A phenylalanine near the N terminus of the target, a DUF2267 domain-containing protein from unclassified Planctomycetota, lay among the helices of an 82-residue minibinder in the starting model. All structures described here were predicted, and every gain or loss in binding was calculated from the modelled interface, not measured.

Target sequence: MTTTGVRTFDQSVEITREWLQEVQEQMGLEDEQRAFRVTRAILQTLRDRLTVEEAAEFAAQLPMLLQGVFYHGWSPTGKPVKIRNRQEFLDRVAENLMREQDPEEACRVVFSVLKQKMTGGEIEDVKRILPEPIRNLWP

Starting binder sequence: SDDDEEEEEQLLAYALALAAYAHDEGDDDEAVSFIRKAVRVYNKLNPGNTVDADEVIDVLFSVDDSSFLSPLFALRDFLRSQ

Predicted structure:
């Protein structure tokens, strides 16, 4: 049998698709590409607001392919980016969304999908990591 | 060993994903580099049924660029068909 080596990749792609489909459904998005862009915007805005240590701890909670999205283009230099409050965070998210997309809804949906995939211990770790101004976006 | 094989399967999955991400960003040199790494790992895992890196590169670059998941599916489908 020649399936050795691709099972992990196949499973990772399927897990990522299921995540993106859930985001797509909850936000009523036209396709998975839009769900991906929303997910990327949330993950990378959060990534940049976290310290290097916090980013590593948060990424450890993500499935393999979304860890790649989280880290893509990331530099530890100048982190955390200065985002002082919830509205500044949402404004930064909105820069990477389509004009009609609500950044608060996007954030709440992505965090909800994340939480659905976590155990109780993992959920507590995320709550500790999230910056105080945005913690109430976590369900 | 089973531990080494599992680690190599994870490395293969990361290399394929990074190739697809690089392709989506338009970084062709990086995409090719990750495909060559992925093929080396795949051939180590499948020494009796190896693949040609140039063929896998052609699969990736033949993908319609309309979706994030399309390159990932194309790479998966090609390797599963071997």
């Amino acid at each position: 049998m020649t399936t050795t080596g691709v099972r992990t990749f196949d499973q990772s792609v399927e897990i990522t698709r299921e995540w993106l489909q859930e985001v797509q459904e909850q936000m009523g998005l036209e396709d998975e590409q839009r769900a991906f862009r929303v997910t990327r915007a949330i993950l990378q805005t959060l990534r940049d607001r976290l310290t290097v240590e916090e980013a590593a701890e948060f990424a450890a909670q993500l499935p393999m392919l979304l860890q790649g999205v989280f880290y893509h283009g990331w530099s530890p230099t100048g982190k955390p980016v200065k985002i002082r409050n919830r509205q500044e965070f949402l404004d930064r998210v909105a820069e990477n969304l389509m004009r009609e997309q609500d950044p608060e809804e996007a954030c709440r949906v992505v965090f909800s999908v994340l939480k659905q995939k976590m155990t109780g211990g993992e959920i507590e770790d995320v709550k500790r990591i999230l910056p105080e101004p945005i913690r109430n976006l976590w369900p | 060993s089973d531990d080494d094989e599992e680690e190599e399967e994870q490395l293969l999955a990361y290399a394929l994903a990074l190739a697809a991400y690089a392709h989506d960003e338009g970084d062709d040199d990086e995409a090719v580099s990750f495909i060559r790494k992925a093929v080396r790992v795949y051939n180590k895992l499948n020494p009796g049924n190896t693949v040609d890196a140039d063929e896998v590169i052609d699969v990736l670059f033949s993908v319609d660029d309309s979706s994030f998941l399309s390159p990932l599916f194309a790479l998966r489908d090609f390797l599963r068909s071997q």

That phenylalanine, F9, was met by binder A13 and L16 from the first helix and by L72 and R76 from the fourth. Around it the target offered the small residues T4, G5, V6 and T8, the acidic D10, and further nonpolar surface at F36, M64 and L65. Each design was made from the current lead, initially the starting binder, and compared with it. All replacements were in the binder.

The first design, L16->Y, altered a leucine that rested against target F9. It came out behind in the prediction. The model could not place this binder reliably, so no new contacts could be read. A rigid ring with a polar tip may have fitted beside F9 less well than a branched aliphatic chain.

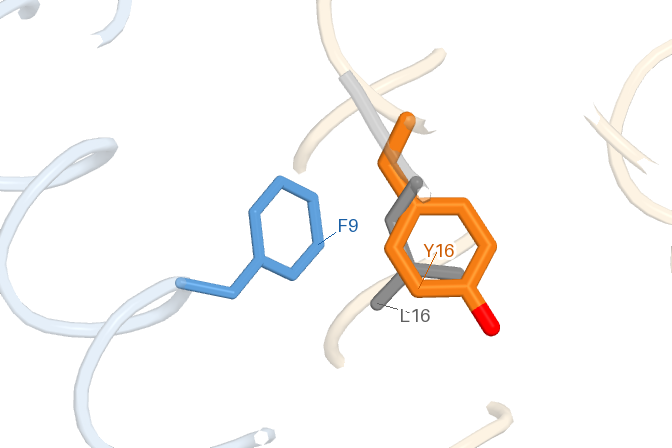
Binder L16->Y beside target F9, with the old side chain in gray, the new one in orange and target residues in blue. Each close-up shows one of several predicted models, with close polar atoms joined by dashes; the text follows the consensus of the predictions, so the two can differ.

In Q10->R/D24->S/L69->M, the glutamine had lain against target M64, the aspartate had no lasting contact, and the leucine, in the fourth helix, only grazed target E32. The combination was far superior by the score and became the current lead. Binder M69 reached target T16, R17, L20 and E32, while R10 merely brushed the target and S24 stayed clear. Binder E25 gained a salt bridge to target R40, although Y21 lost its hydrogen bond to the target L65 backbone and R76 its salt bridge to target D10. The reach of the flexible methionine was a plausible source of the gain, but it was not tested alone.

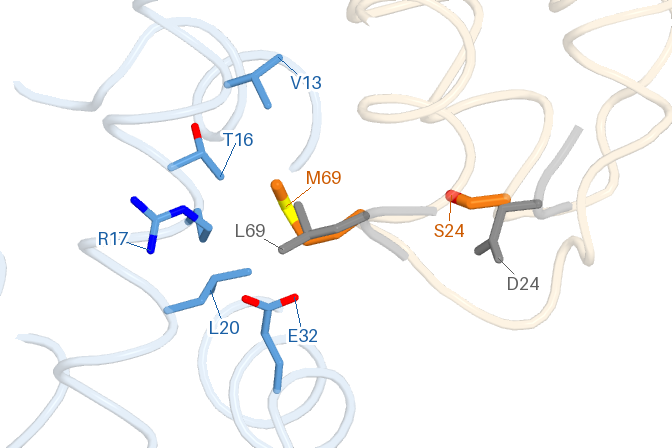
L69->M and D24->S, shown with target V13, T16, R17, L20 and E32.

L12->H changed a first-helix leucine that touched target V6. The replacement was predicted to be strongly deleterious, and the binder's position became uncertain. A polar imidazole was probably a poor substitute for leucine against a valine.

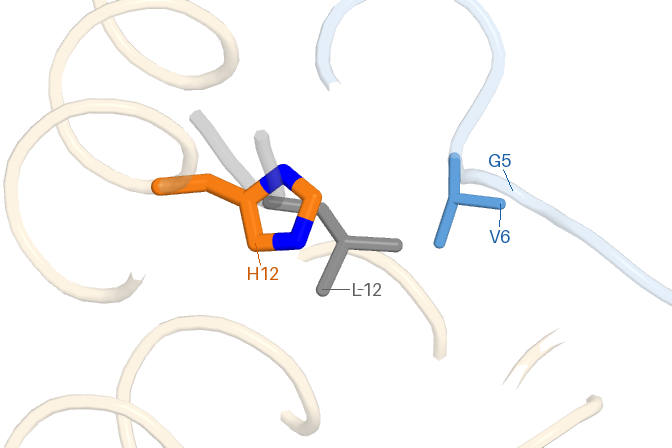
L12->H near target G5 and V6.

Target V6 was also the partner of binder L79, in the fourth helix, where L79->Y was tried. This design fell far behind in the prediction. No dependable complex emerged, and the likeliest inference was that the space beside V6 did not suit a large aromatic ring.

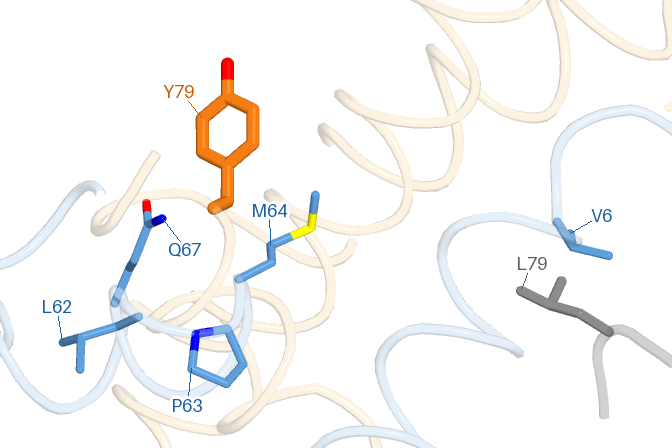
L79->Y laid onto the earlier design's pose, with target V6, L62, P63, M64 and Q67.

A22->N/L79->I paired another change to that leucine with one at a first-helix alanine that made no persistent contact. The pair was predicted to be neutral and was not kept. Binder I79 preserved the contact with target V6, N22 formed a hydrogen bond to target H72, and L45 settled against target T4. An aliphatic residue of the same size seemed acceptable at position 79, and the added hydrogen bond brought no evident net benefit.

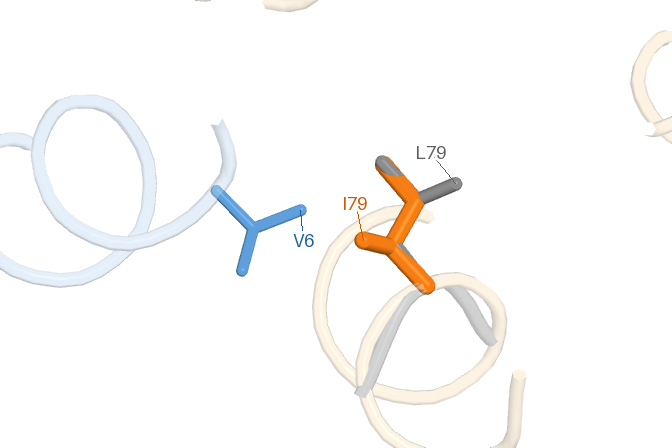
L79->I next to target V6.

R76->M removed a fourth-helix arginine that, in the current lead, lay against target D10 without a salt bridge. The design was inferior by the score, even though the methionine touched target F9 and V13 as well as D10. A positive charge near the aspartate may have been worth more than the extra nonpolar contact.

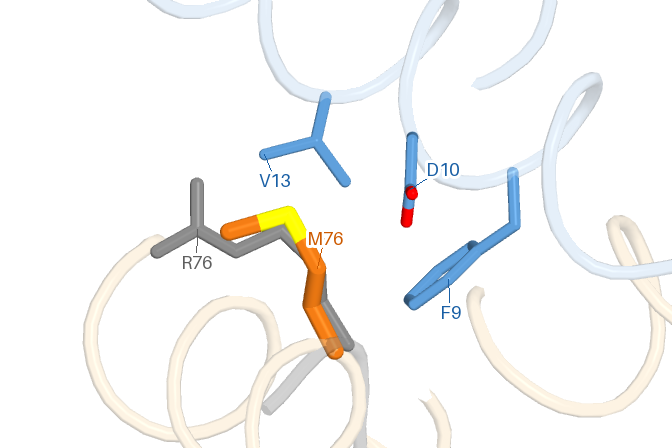
R76->M with target F9, D10 and V13.

E9->R/L16->R/E25->D changed the first helix at three points. Binder E9 had touched target G5 and hydrogen-bonded to T8, L16 had met target F9, and E25 had paired with target R40 and lain against H72. The design came out far behind in the prediction, with no trustworthy placement. A charge in the nonpolar surroundings of F9 was one suspect, but the charge reversal at position 9 and the shorter acid at 25 could also have contributed.

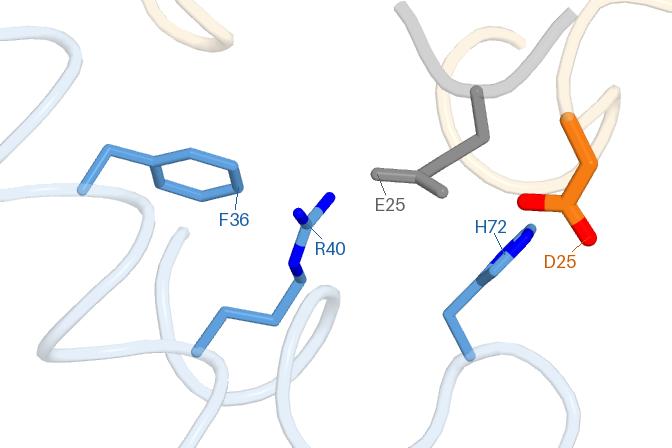
E25->D laid onto the earlier design's pose, with target F36, R40 and H72.

E9->M/S66->T/R76->E involved the same glutamate, a loop serine with a backbone hydrogen bond to target Q33, and the arginine beside target D10. Together they were predicted to be highly deleterious. Binder M9 lay against target T4 and G5 without the bond to T8, T66 scarcely reached Q33, and E76 put a negative charge close to D10. Binder F68 also lost target L20, while small contacts appeared elsewhere. Repulsion from D10 would agree with the methionine result, though the lost hydrogen bonds offered another explanation.

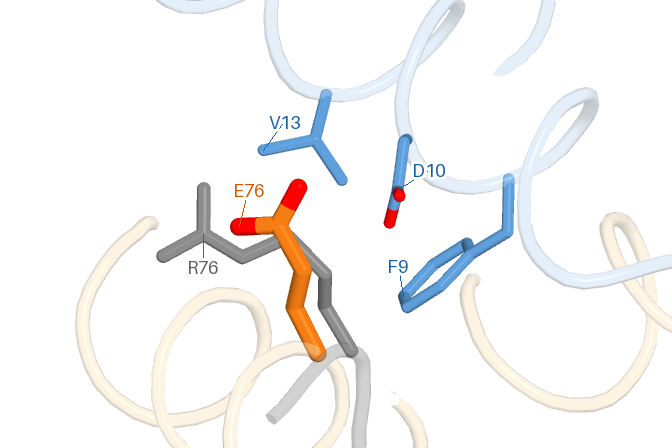
R76->E with target F9, D10 and V13.

In Y14->I/F68->Y, the first-helix tyrosine had rested on target M64. The loop phenylalanine had sat among target L20, F36, L66 and V69, its backbone hydrogen-bonded to Q33. This design came out ahead in the prediction and became the current lead. Binder I14 still met M64, and Y68 kept most of the old contacts while exchanging target L66 for T16. Both positions evidently tolerated a different hydrophobic shape, but these modest shifts did not reveal which replacement helped.

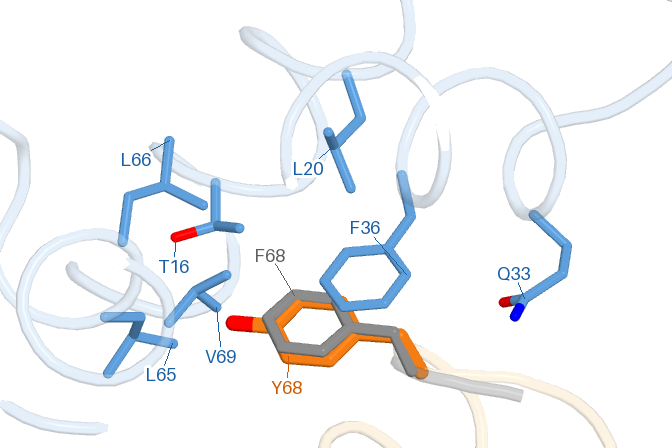
F68->Y among target T16, L20, Q33, F36, L65, L66 and V69.

A17->D/S66->T replaced a first-helix alanine that touched target L65 and the loop serine, by then only lightly in touch with target Q33. The result was far inferior by the score, and the model found no settled arrangement. Pressing a carboxylate against a leucine would probably be costly. However, both designs containing T66 fared badly, so the aspartate could not be given all the blame.

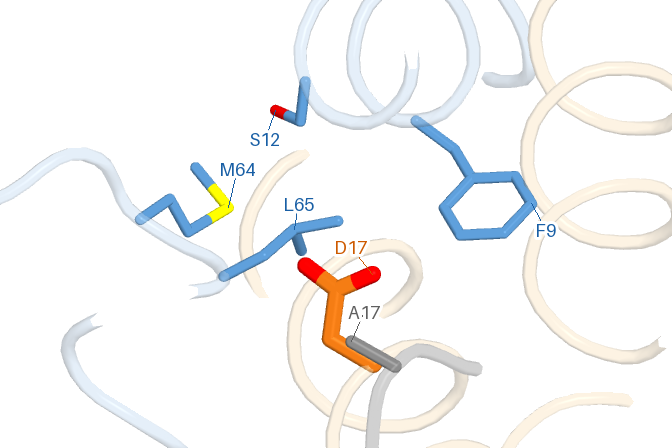
A17->D laid onto the earlier design's pose, with target F9, S12, M64 and L65.

Y42->R exchanged a second-helix tyrosine that covered target T3 and V6. It was predicted to be deleterious. The arginine made no consistent contact, which suggested that the ring had supplied useful packing that a mobile, charged chain could not.

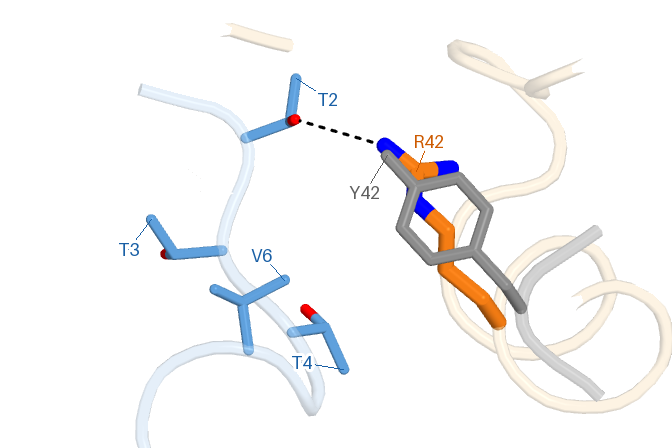
Y42->R near target T2, T3, T4 and V6.

E9->K/Y68->A/L79->F altered the glutamate bonded to target T8, the tyrosine lodged among target T16, L20, F36 and V69, and the leucine on target V6. The design finished far behind in the prediction and could not be docked with any certainty. Alanine presumably left a cavity where the ring had been, and phenylalanine at 79 may have shared the difficulty of tyrosine there. The effect of the lysine could not be separated from these.

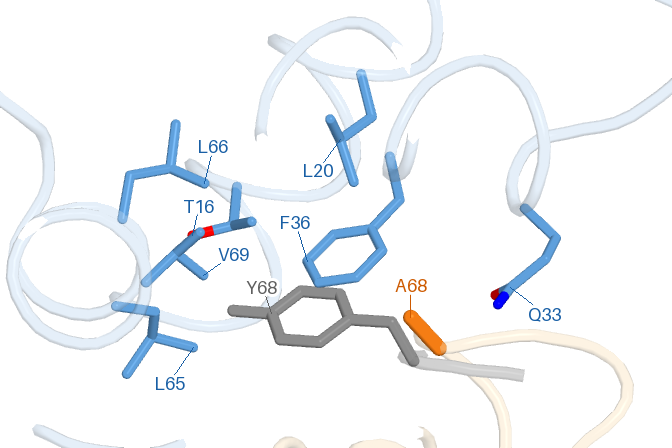
Y68->A with target T16, L20, Q33, F36, L65, L66 and V69.

E9->T/A13->V/R80->K again replaced the glutamate at target G5 and T8, along with an alanine touching target T8 and F9 and an arginine salt-bridged to target D10. It was superior by the score and became the current lead. Binder T9 lay against T8 without the hydrogen bond, binder V13 added target M64 to the alanine's contacts, and K80 kept the salt bridge. Binder R76 regained its own bridge to D10 and E30 hydrogen-bonded to target H72, while Y42 lost target V6. Fuller packing by the valine and better charge pairing may both have helped, though no replacement was isolated.

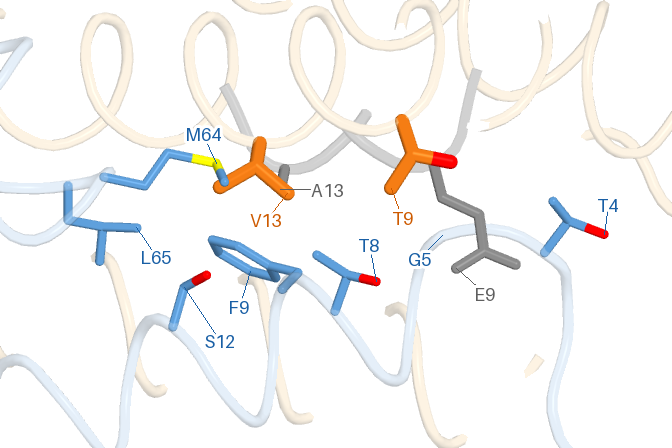
A13->V and E9->T with target T4, G5, T8, F9, S12, M64 and L65.

L16->F/M69->F/L72->F put rings in place of three aliphatic residues. Binder L16 had touched target F9, M69 target R17, L20 and E32, and L72 target F9, V13 and L65. The set was predicted to be strongly deleterious. The phenylalanines kept many of those contacts, but position 69 traded E32 for T16, position 72 lost target V13, and binder Y68 lost target V69. The added bulk probably disturbed a close fit.

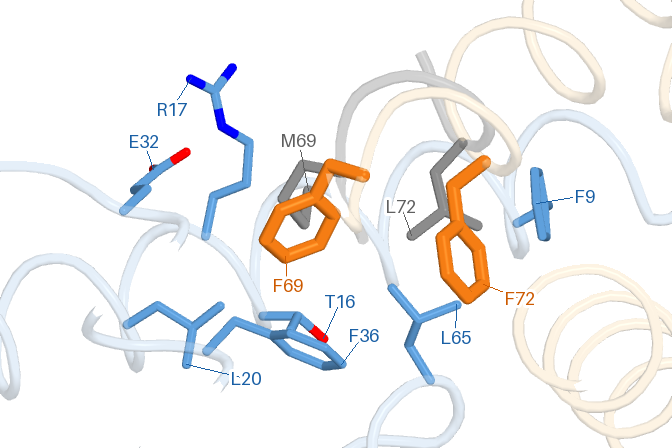
M69->F and L72->F with target F9, T16, R17, L20, E32, F36 and L65.

L16->K changed only the leucine beside target F9. By the score it was far inferior, and no reliable binding mode remained. The cost of burying a charge was the likely reason. With the other variants there, this pointed to a position that needed both the nonpolar character and the moderate size of leucine.

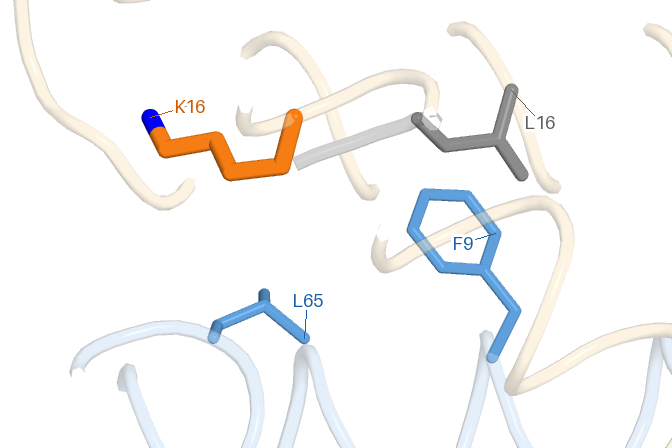
L16->K laid onto the earlier design's pose, with target F9 and L65.

A17->G removed the methyl group that touched target L65. The replacement was predicted to be beneficial and was kept. The glycine itself hardly met L65, but binder V13 now reached it, and binder L18 and E30 lay against target H72. Glycine usually destabilizes a helix, yet here it may have let the helix sit closer to the target. Limited room would also fit the result with aspartate.

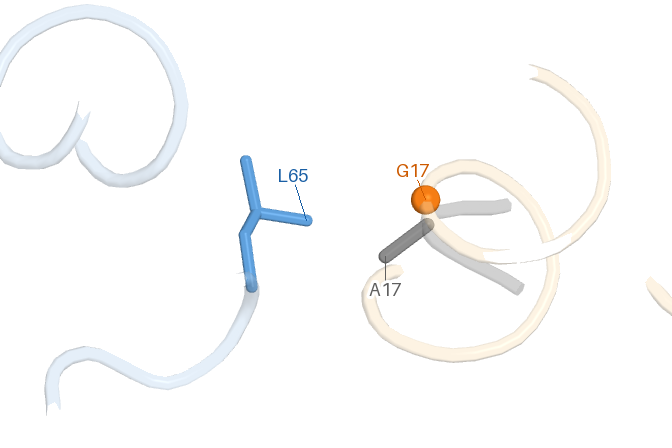
A17->G beside target L65.

This last design was the best overall and stood far ahead of the start in the prediction, with a confidently modelled interface. It carried E9->T/Q10->R/A13->V/Y14->I/A17->G/D24->S/F68->Y/L69->M/R80->K.

Final binder sequence: SDDDEEEETRLLVIALGLAAYAHSEGDDDEAVSFIRKAVRVYNKLNPGNTVDADEVIDVLFSVDDSSYMSPLFALRDFLKSQ

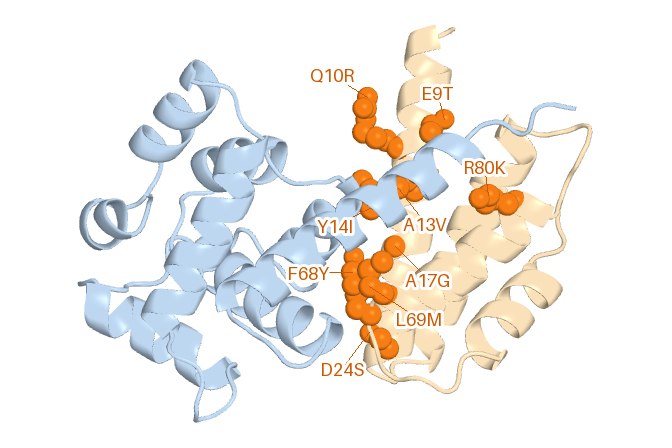
The whole final complex, with the target in pale blue, the binder in pale orange and the side chains that differ from the start as orange spheres.

Taken together, the predictions favored a close-fitting aliphatic surround for target F9 and its neighbors G5 and V6: valine at binder position 13, leucine at 12, 16 and 72, and leucine or isoleucine at 79. They favored a minimal residue at 17 facing target L65, and positive charges at 76 and 80 facing target D10. The best design also set an aromatic ring at 68 against target L20, F36 and V69, a flexible methionine at 69 along target R17 and L20, and a glutamate at 25 opposite target R40, although these preferences rested on combined replacements. Tyrosine was preferred to arginine at 42. The changes to avoid were aromatic bulk at 16 or 79, polar or charged groups at 12, 16 and probably 17, and loss or reversal of the positive charge at 76.